Biochemist: The target is a PemK-like protein from Rhodobacterales: MTDSDTPKIGQVWRYPYLWSHEADAGRIEGAKQRPTAVSLLTTNKEGEDVVMLVPLTTLDPAGNPFAVKVPETELRRAGLDPAVQAWVIANEYNFEAYKRTYYLEPGAHQGQFSSMFIKLVQGKMVEAIKSRKAKGVSRN

The starting design is a 77-residue minibinder: DKIYDLLQKLFGDRVKFSESSDGSYQKFFLKLDKNNSLSIVKIESEPPEYLVEFNGEVDVYDEKELIEFLKELKKSQ

Predicted starting complex, target first:
Amino acid sequence: MTDSDTPKIGQVWRYPYLWSHEADAGRIEGAKQRPTAVSLLTTNKEGEDVVMLVPLTTLDPAGNPFAVKVPETELRRAGLDPAVQAWVIANEYNFEAYKRTYYLEPGAHQGQFSSMFIKLVQGKMVEAIKSRKAKGVSRN
Amino acid sequence: DKIYDLLQKLFGDRVKFSESSDGSYQKFFLKLDKNNSLSIVKIESEPPEYLVEFNGEVDVYDEKELIEFLKELKKSQ
């Protein structure tokens, strides 16, 4: 087993996600906690363990090709209300060296997507990265 | 794993390998020098793809592209 506090791929956390347009406008803190999924685990140039996080939204993404509608069963797995439509937005992400930050607080973990669903999300992230339409925001 | 074996052959013990206990992710890290590092995350697509961060640039390579990239990187060492 990994460390008990290590984020795992597919986990959904309440997280103060900072949208790329907010970061571009000079903001350094997210406005509110929102459901956010661990999409990938990477390593930064300092050798630190890094989590990549993608946001969920209940706002219709208006044809965004990198939005992934969350099926009812996956909403339940994520600890979300299955009666409320939601999407994962895969063309942007926050990333952080989670061992030296506090944004992934104990008790904020609310569920976990299936491996099949998170792989679909990862595929949309890959499409966005390959087409140069993905934006990353550091939270360190 | 072909990428694991190649990294060991080219760079030996300099490569740090991490994977989850259930095998859900694999990542590789290599410190090339004070200012340069390489981060690789395997994406479990069919066929697999690799998220590569090198010198601040993030790209996705298939297996063939990654093999060629690693061989060229070794030559530049």
């Amino acid at each position: 087993m990994t460390d008990s506090d290590t984020p795992k791929i597919g986990q959904v956390w309440r997280y103060p996600y900072l949208w790329s347009h907010e970061a571009d406008a000079g903001r350094i803190e997210g406005a509110k906690q929102r459901p956010t999924a661990v999409s990938l685990l990477t390593t930064n140039k300092e050798g630190e363990d890094v989590v990549m996080l993608v946001p969920l939204t209940t706002l219709d993404p208006a044809g965004n090709p990198f939005a992934v509608k969350v099926p009812e069963t996956e909403l339940r797995r994520a600890g979300l209300d299955p009666a409320v439509q939601a999407w994962v937005i895969a063309n942007e992400y926050n990333f952080e060296a989670y061992k030296r930050t506090y944004y992934l607080e104990p008790g904020a973990h609310q569920g976990q997507f299936s491996s099949m669903f998170i792989k679909l999300v990862q595929g949309k992230m890959v499409e966005a990265i390959k087409s140069r339409k993905a934006k990353g925001v550091s939270r360190n | 794993d072909k990428i694991y074996d190649l990294l060991q052959k080219l760079f030996g013990d300099r490569v740090k390998f991490s994977e989850s206990s259930d095998g859900s992710y694999q990542k590789f890290f290599l410190k090339l020098d004070k200012n340069n590092s390489l981060s690789i995350v395997k994406i479990e697509s069919e066929p697999p793809e690799y998220l590569v961060e090198f010198n601040g640039e993030v790209d996705v390579y298939d297996e063939k592209e990654l093999i060629e990239f690693l061989k060229e990187l070794k030559k530049s060492q």

Where do they meet?

Structural biologist: The binder's sheet lies against the target's L41 to D49 stretch, the helix bearing V126, I129 and K130, and the loop residue R132. All structures and outcomes here are computed, and none is measured. Each trial mutates the reference, meaning the best binder so far.

Biochemist: Would Y25W+S39Y bind better or worse than the starting design?

Structural biologist: Far worse, by prediction, with no reliable pose. Binder Y25 rests on target I9 and L41, and binder S39 hydrogen-bonds to the backbone of target T43. Both replacements are larger, so crowding is plausible, though either could be responsible.

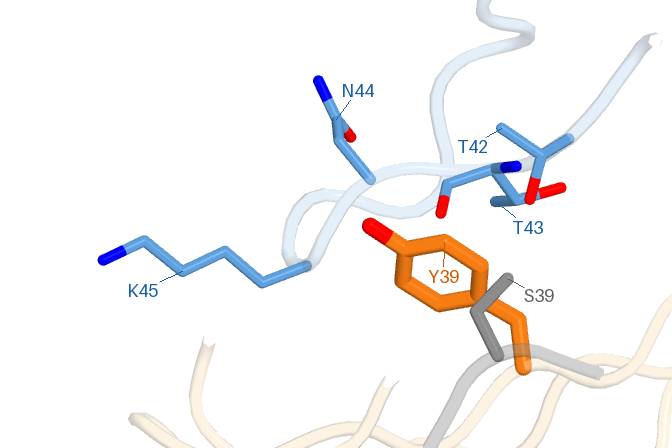
Binder mutation S39Y near target T42, T43, N44 and K45, with the old side chain gray, the new one orange and target residues blue. In every panel, a dashed line is a polar contact in that particular model; some don't hold up in repeat predictions, and the text doesn't count them.

Biochemist: How does S20E+K31Y change binding?

Structural biologist: It erodes predicted binding. In a binder loop, E20 only grazes target L41, where serine had no stable contact. On strand 2, position 31 trades a hydrogen bond to the backbone of target K45 for one to that of E46. These small shifts don't explain the decline.

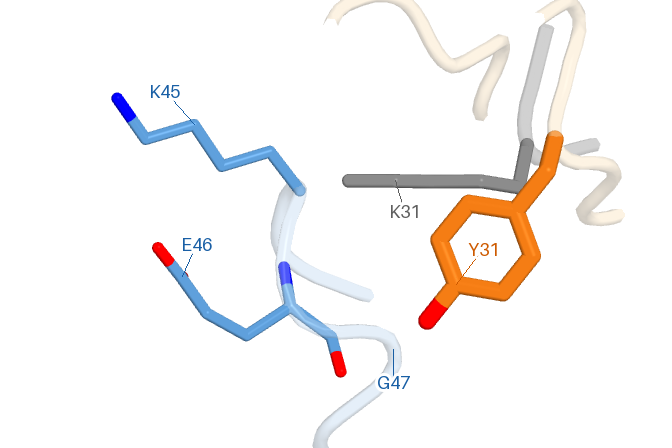
Binder mutation K31Y beside target K45, E46 and G47.

Biochemist: Does V41S+E44N compromise binding?

Structural biologist: No, it is predicted to strengthen it, and this becomes the reference. On binder strand 3, valine leaned on target T42, whereas serine hydrogen-bonds to the backbone of target L41. Binder loop residue 44 brushes target K119 before and after, and binder Y25 loses target I9. A hydroxyl may suit that exposed backbone, but the mutations share the credit.

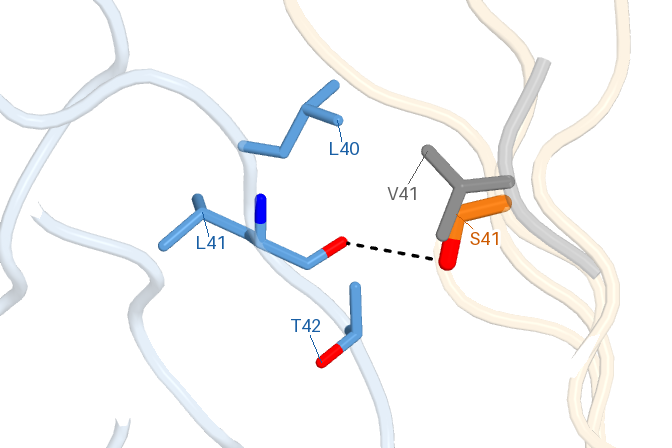
Binder mutation V41S beside target L40, L41 and T42.

Biochemist: Would E49K+D59W do better or worse than this reference?

Structural biologist: Worse, in the prediction. Two salt bridges disappear, from binder E49 to target K130 and from binder D59 to target R132, leaving only glancing contacts. Binder K31 and S41 also lose their hydrogen bonds. This positively charged patch probably prefers acidic partners.

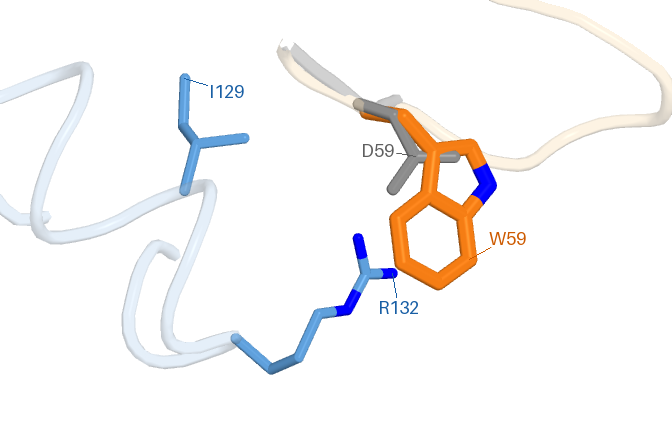
Binder mutation D59W near target I129 and R132.

Biochemist: What does K31Q+D59W do to binding?

Structural biologist: It erodes predicted binding severely. Binder Q31 lacks the lysine's hydrogen bond to target K45, and the tryptophan again gives up the bridge to target R132. Binder E57 picks up that arginine, apparently without compensating. D59W is a suspect, though it never appears alone.

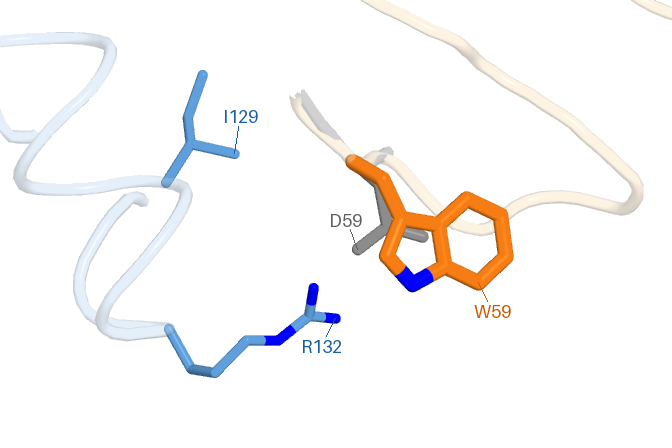
Binder mutation D59W with target I129 and R132.

Biochemist: Tell me if K27R+I43A compromises binding.

Structural biologist: Yes, predicted binding is badly compromised, and the pose becomes uncertain. Binder K27, on strand 2, lies against target T42, hydrogen-bonds to its backbone and pairs with target D49. Binder I43, on strand 3, contacts target L40. Arginine preserves the charge, while alanine removes most of a hydrophobic side chain, which may cost more.

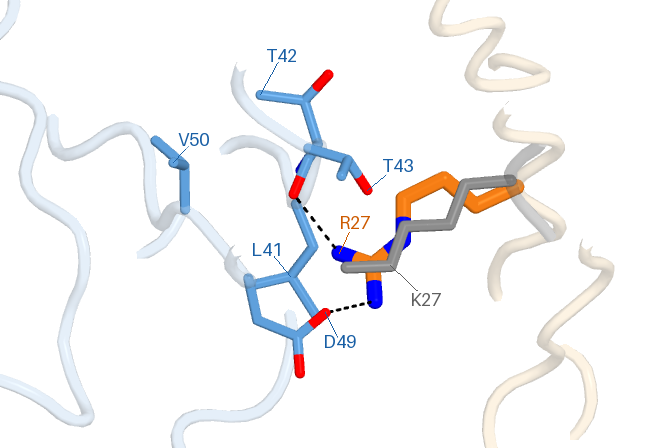
Binder mutation K27R near target T42, T43 and D49.

Biochemist: Is K31A+V60Y better or worse than the reference?

Structural biologist: It is computed to be far worse, with no dependable placement. Alanine cannot make binder K31's side-chain hydrogen bond. Binder V60, on strand 5, nestles against target V126, I129 and K130, where a tyrosine ring may not fit.

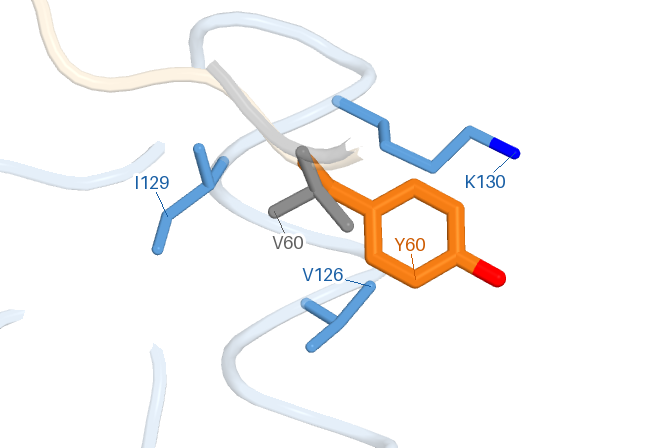
Binder mutation V60Y facing target V126, I129 and K130.

Biochemist: How does K31S+L51V affect binding?

Structural biologist: It weakens it, by prediction. Binder S31 makes no lasting contact in place of the bond to target K45. On binder strand 4, leucine reached target M52, whereas the shorter valine meets target L40, as binder S41 now does. Either lost contact could matter.

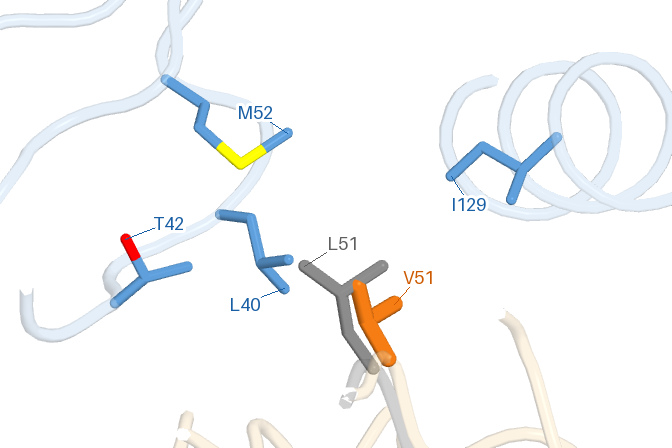
Binder mutation L51V among target L40, T42, M52 and I129.

Biochemist: Does S21R+I43S compromise binding?

Structural biologist: Yes, heavily, according to the model, which finds no convincing pose. Binder S21, in a loop, only skimmed target D3. Binder I43 covered target L40, a job that suits a small polar serine poorly. Both truncations of I43 accompany a lost pose, suggesting that its hydrophobic bulk matters.

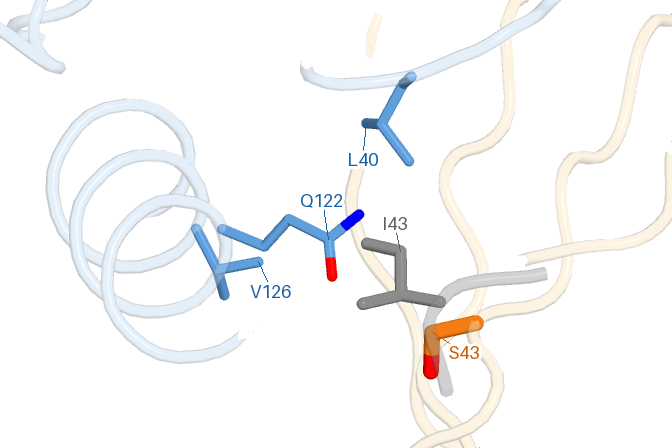
Binder mutation I43S, laid onto the earlier design's pose, near target L40, Q122 and V126.

Biochemist: Would R14K bind better or worse?

Structural biologist: Neither; the prediction is about the same, so the reference stays. This binder loop position has no persistent target contact with either basic side chain. Elsewhere, binder S37 slips off target K45, with little apparent consequence.

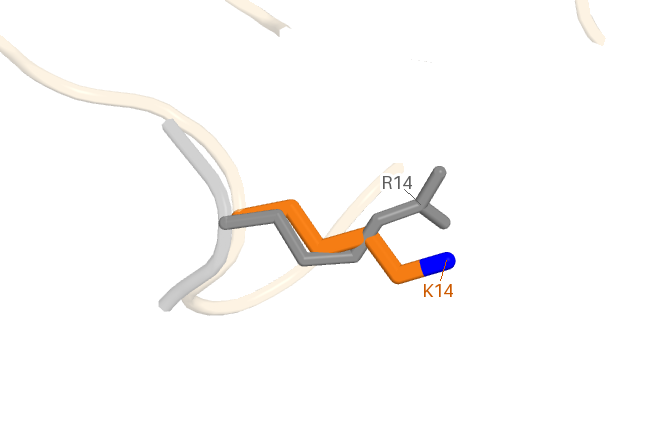
Binder mutation R14K, with no target residue close enough to be drawn.

Biochemist: Explain how S21D+N44I changes binding.

Structural biologist: Predicted binding drops sharply. Binder position 21 loses its faint touch on target D3, which might repel an aspartate. Yet binder I44 settles against target K119, which asparagine only brushed, and makes a backbone hydrogen bond with target Q122. The contacts don't account for so large a loss.

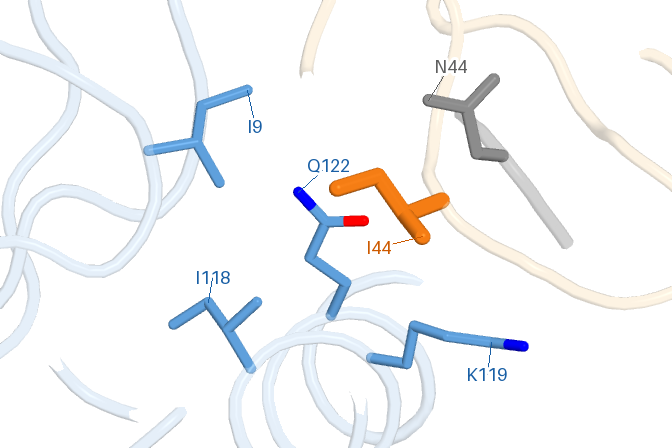
Binder mutation N44I near target I118, K119 and Q122.

Biochemist: Is binding compromised by F29L+V60E?

Structural biologist: Yes, greatly, in the prediction, and no trustworthy pose emerges. Binder F29, on strand 2, spreads its ring over target T43, K45 and G47, a surface leucine may cover less well. Glutamate at binder position 60 would put a charge beside hydrophobic target V126 and I129, despite K130 nearby.

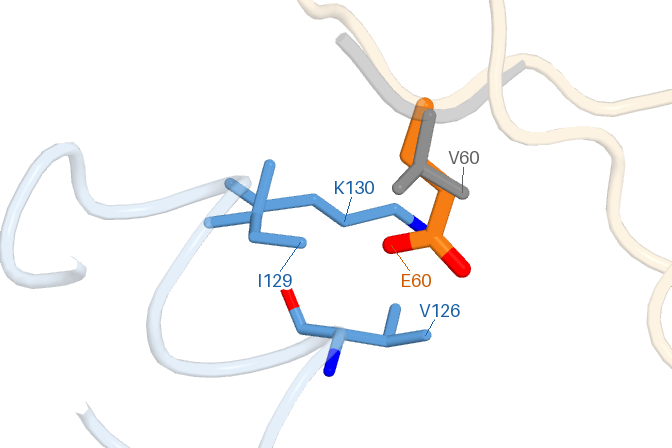
Binder mutation V60E, laid onto the earlier design's pose, beside target V126, I129 and K130.

Biochemist: Would F29T+V60L fare better or worse?

Structural biologist: Far worse, as modelled, again without a settled pose. Threonine removes the binder's ring from target T43, K45 and G47. Leucine keeps binder position 60 hydrophobic but needs more room against the target helix. Both positions change together again, so their effects cannot be separated.

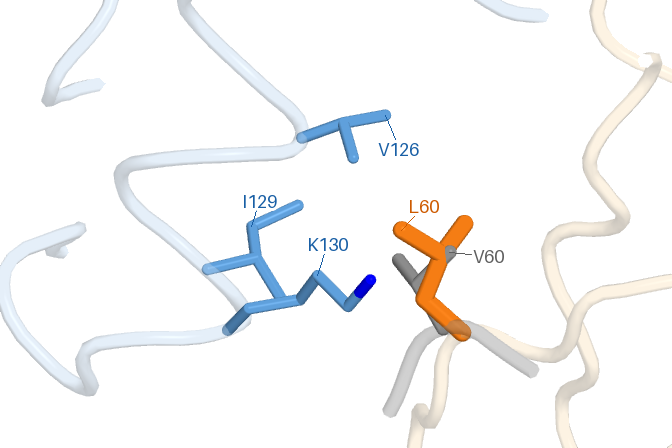
Binder mutation V60L near target V126, I129 and K130.

Biochemist: What does S45I do to binding?

Structural biologist: It boosts predicted binding and is carried forward. The binder's loop serine had no regular partner, while isoleucine lies along target K119, Q122, G123 and V126. Binder I43 gains target V126, N44 gains a backbone hydrogen bond to target K119, and S41 swaps its hydrogen bond for packing on target T42. Binder K31 loses its bond to target K45, so that bond looks dispensable. This single mutation earns the credit, probably by covering nonpolar surface on the helix.

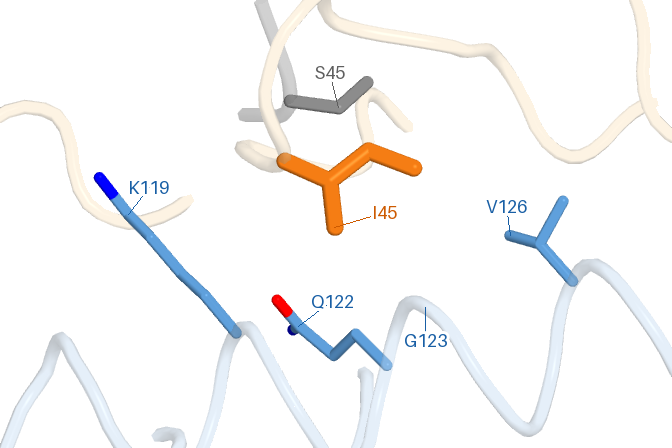
Binder mutation S45I against target K119, Q122, G123 and V126.

Biochemist: Does K27R+K31P compromise binding?

Structural biologist: Yes, it is predicted to. Binder R27 keeps the lysine's interactions with target T42 and D49, and position 31 loses only a light touch on target K45. Binder E49 replaces I43 against target V126. Proline lacks a backbone NH and may disturb strand 2, but the contacts leave the cause open.

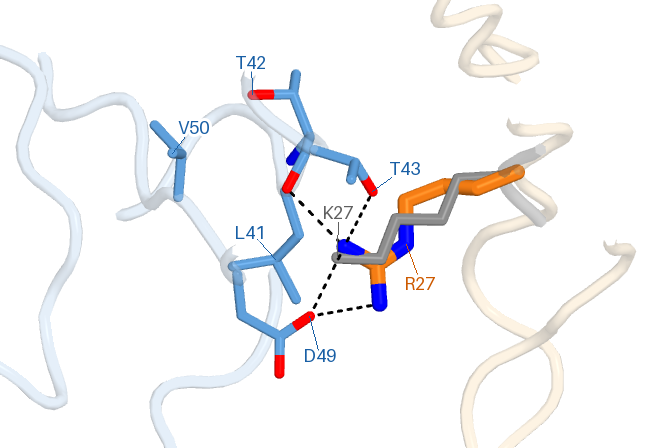
Binder mutation K27R beside target T42, T43 and D49.

Biochemist: Would S37R+I45M be better or worse than the reference?

Structural biologist: Far worse, by prediction. On binder strand 3, R37 packs against target K45 and hydrogen-bonds to its backbone, where serine hardly reached. Binder M45 keeps target G123 and V126 but loses K119 and Q122, and binder I43 leaves target V126. Flexible methionine may fit less snugly, or arginine may be unwelcome beside a lysine.

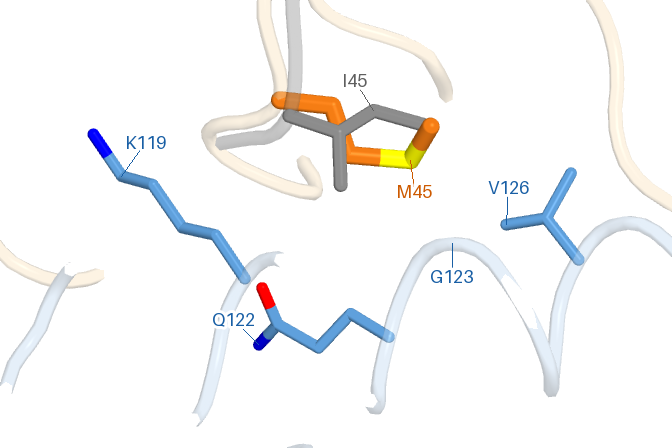
Binder mutation I45M along target K119, Q122, G123 and V126.

Biochemist: How does E53I+V60A change binding?

Structural biologist: It improves predicted binding, giving a new reference. On binder strand 4, position 53 goes from skimming target T43 and N44 to skimming T42 and T43. Binder A60 keeps target I129 and K130 but releases V126. Binder S39 and S41 gain hydrogen bonds to target T42, and S41 regains the backbone of target L41. Meanwhile, binder I43 and I45 leave target V126, and I45 also leaves G123. A smaller residue 60 may let the sheet reseat, though shedding the glutamate's charge could also help.

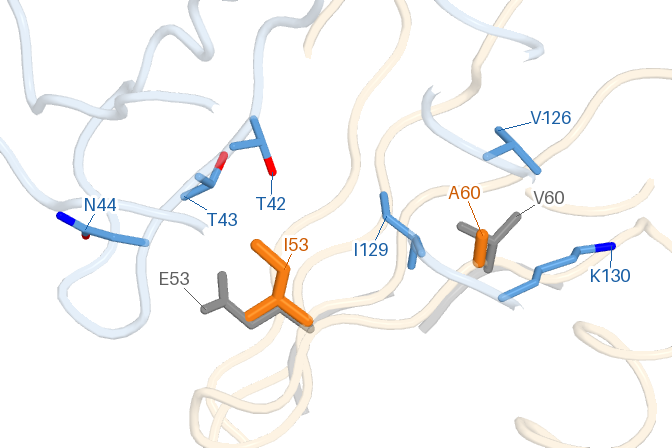
Binder mutations V60A and E53I with target T42, T43, N44, V126, I129 and K130.

Biochemist: Tell me whether S41G+L51F compromises binding.

Structural biologist: Yes, predicted binding suffers. Binder F51 adds target L40 and I129 to the leucine's M52 contact, and a few contacts appear elsewhere. Glycine, however, forfeits binder S41's hydrogen bonds to target L41 and T42 and may loosen the strand. Extra packing seemingly cannot repay that, unless the ring itself fits poorly.

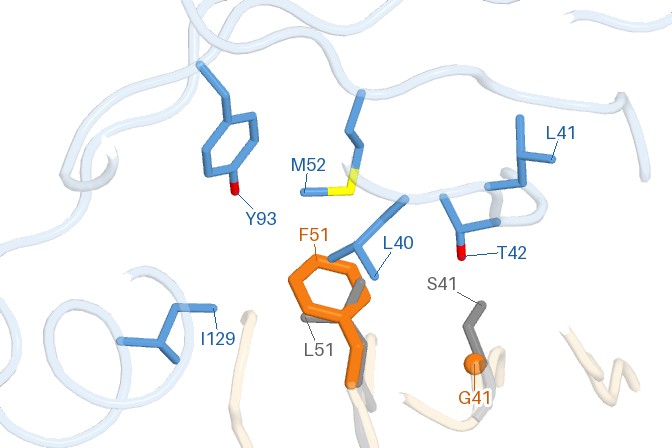
Binder mutations L51F and S41G near target L40, L41, T42, M52 and I129.

Biochemist: Would S20V+D62Y bind better or worse?

Structural biologist: Far worse, in the prediction, with no clear pose. Both are binder loop positions: S20 had no consistent contact, and D62 just grazed target K130. Losing an acid near that lysine might hurt, but such sparse contacts don't explain the collapse.

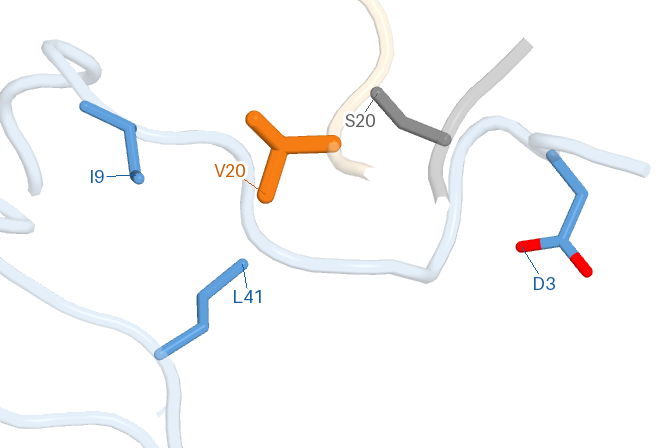
Binder mutation S20V near target D3, I9 and L41.

Biochemist: Which design is best overall?

Structural biologist: The one carrying V41S+E44N+S45I+E53I+V60A, which has a confidently modelled interface and is predicted to bind far better than the start: DKIYDLLQKLFGDRVKFSESSDGSYQKFFLKLDKNNSLSISKINIEPPEYLVIFNGEVDAYDEKELIEFLKELKKSQ

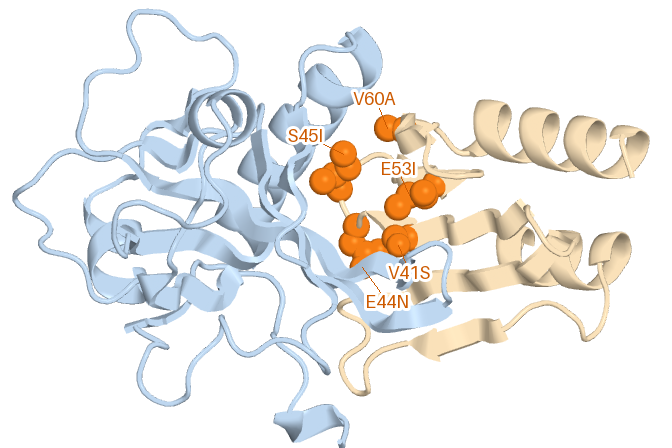
The whole final complex, with the target pale blue, the binder pale orange and side chains that differ from the start as orange spheres.

Biochemist: So what does this target want from a binder?

Structural biologist: Along the target's L41 to D49 stretch, the predictions favor small hydroxyl side chains at binder 39 and 41 for hydrogen bonding, lysine at 27 for target D49, and phenylalanine at 29. They favor hydrophobic binder residues nearby: I43 on target L40, L51 on target M52, and I45 on target K119 and Q122. Binder position 60 seems best kept small and nonpolar against target I129 and K130. Acids at binder 49, 59 and 65 complement target K130 and R132, while the backbone of binder V58 also holds that arginine.

The predictions argue against removing the acids at binder 49 and 59, shrinking F29 or I43, putting glycine at 41, or adding bulk at 39 or 60. Only S45I is isolated as a gain, so most of these preferences are inferences from paired mutations.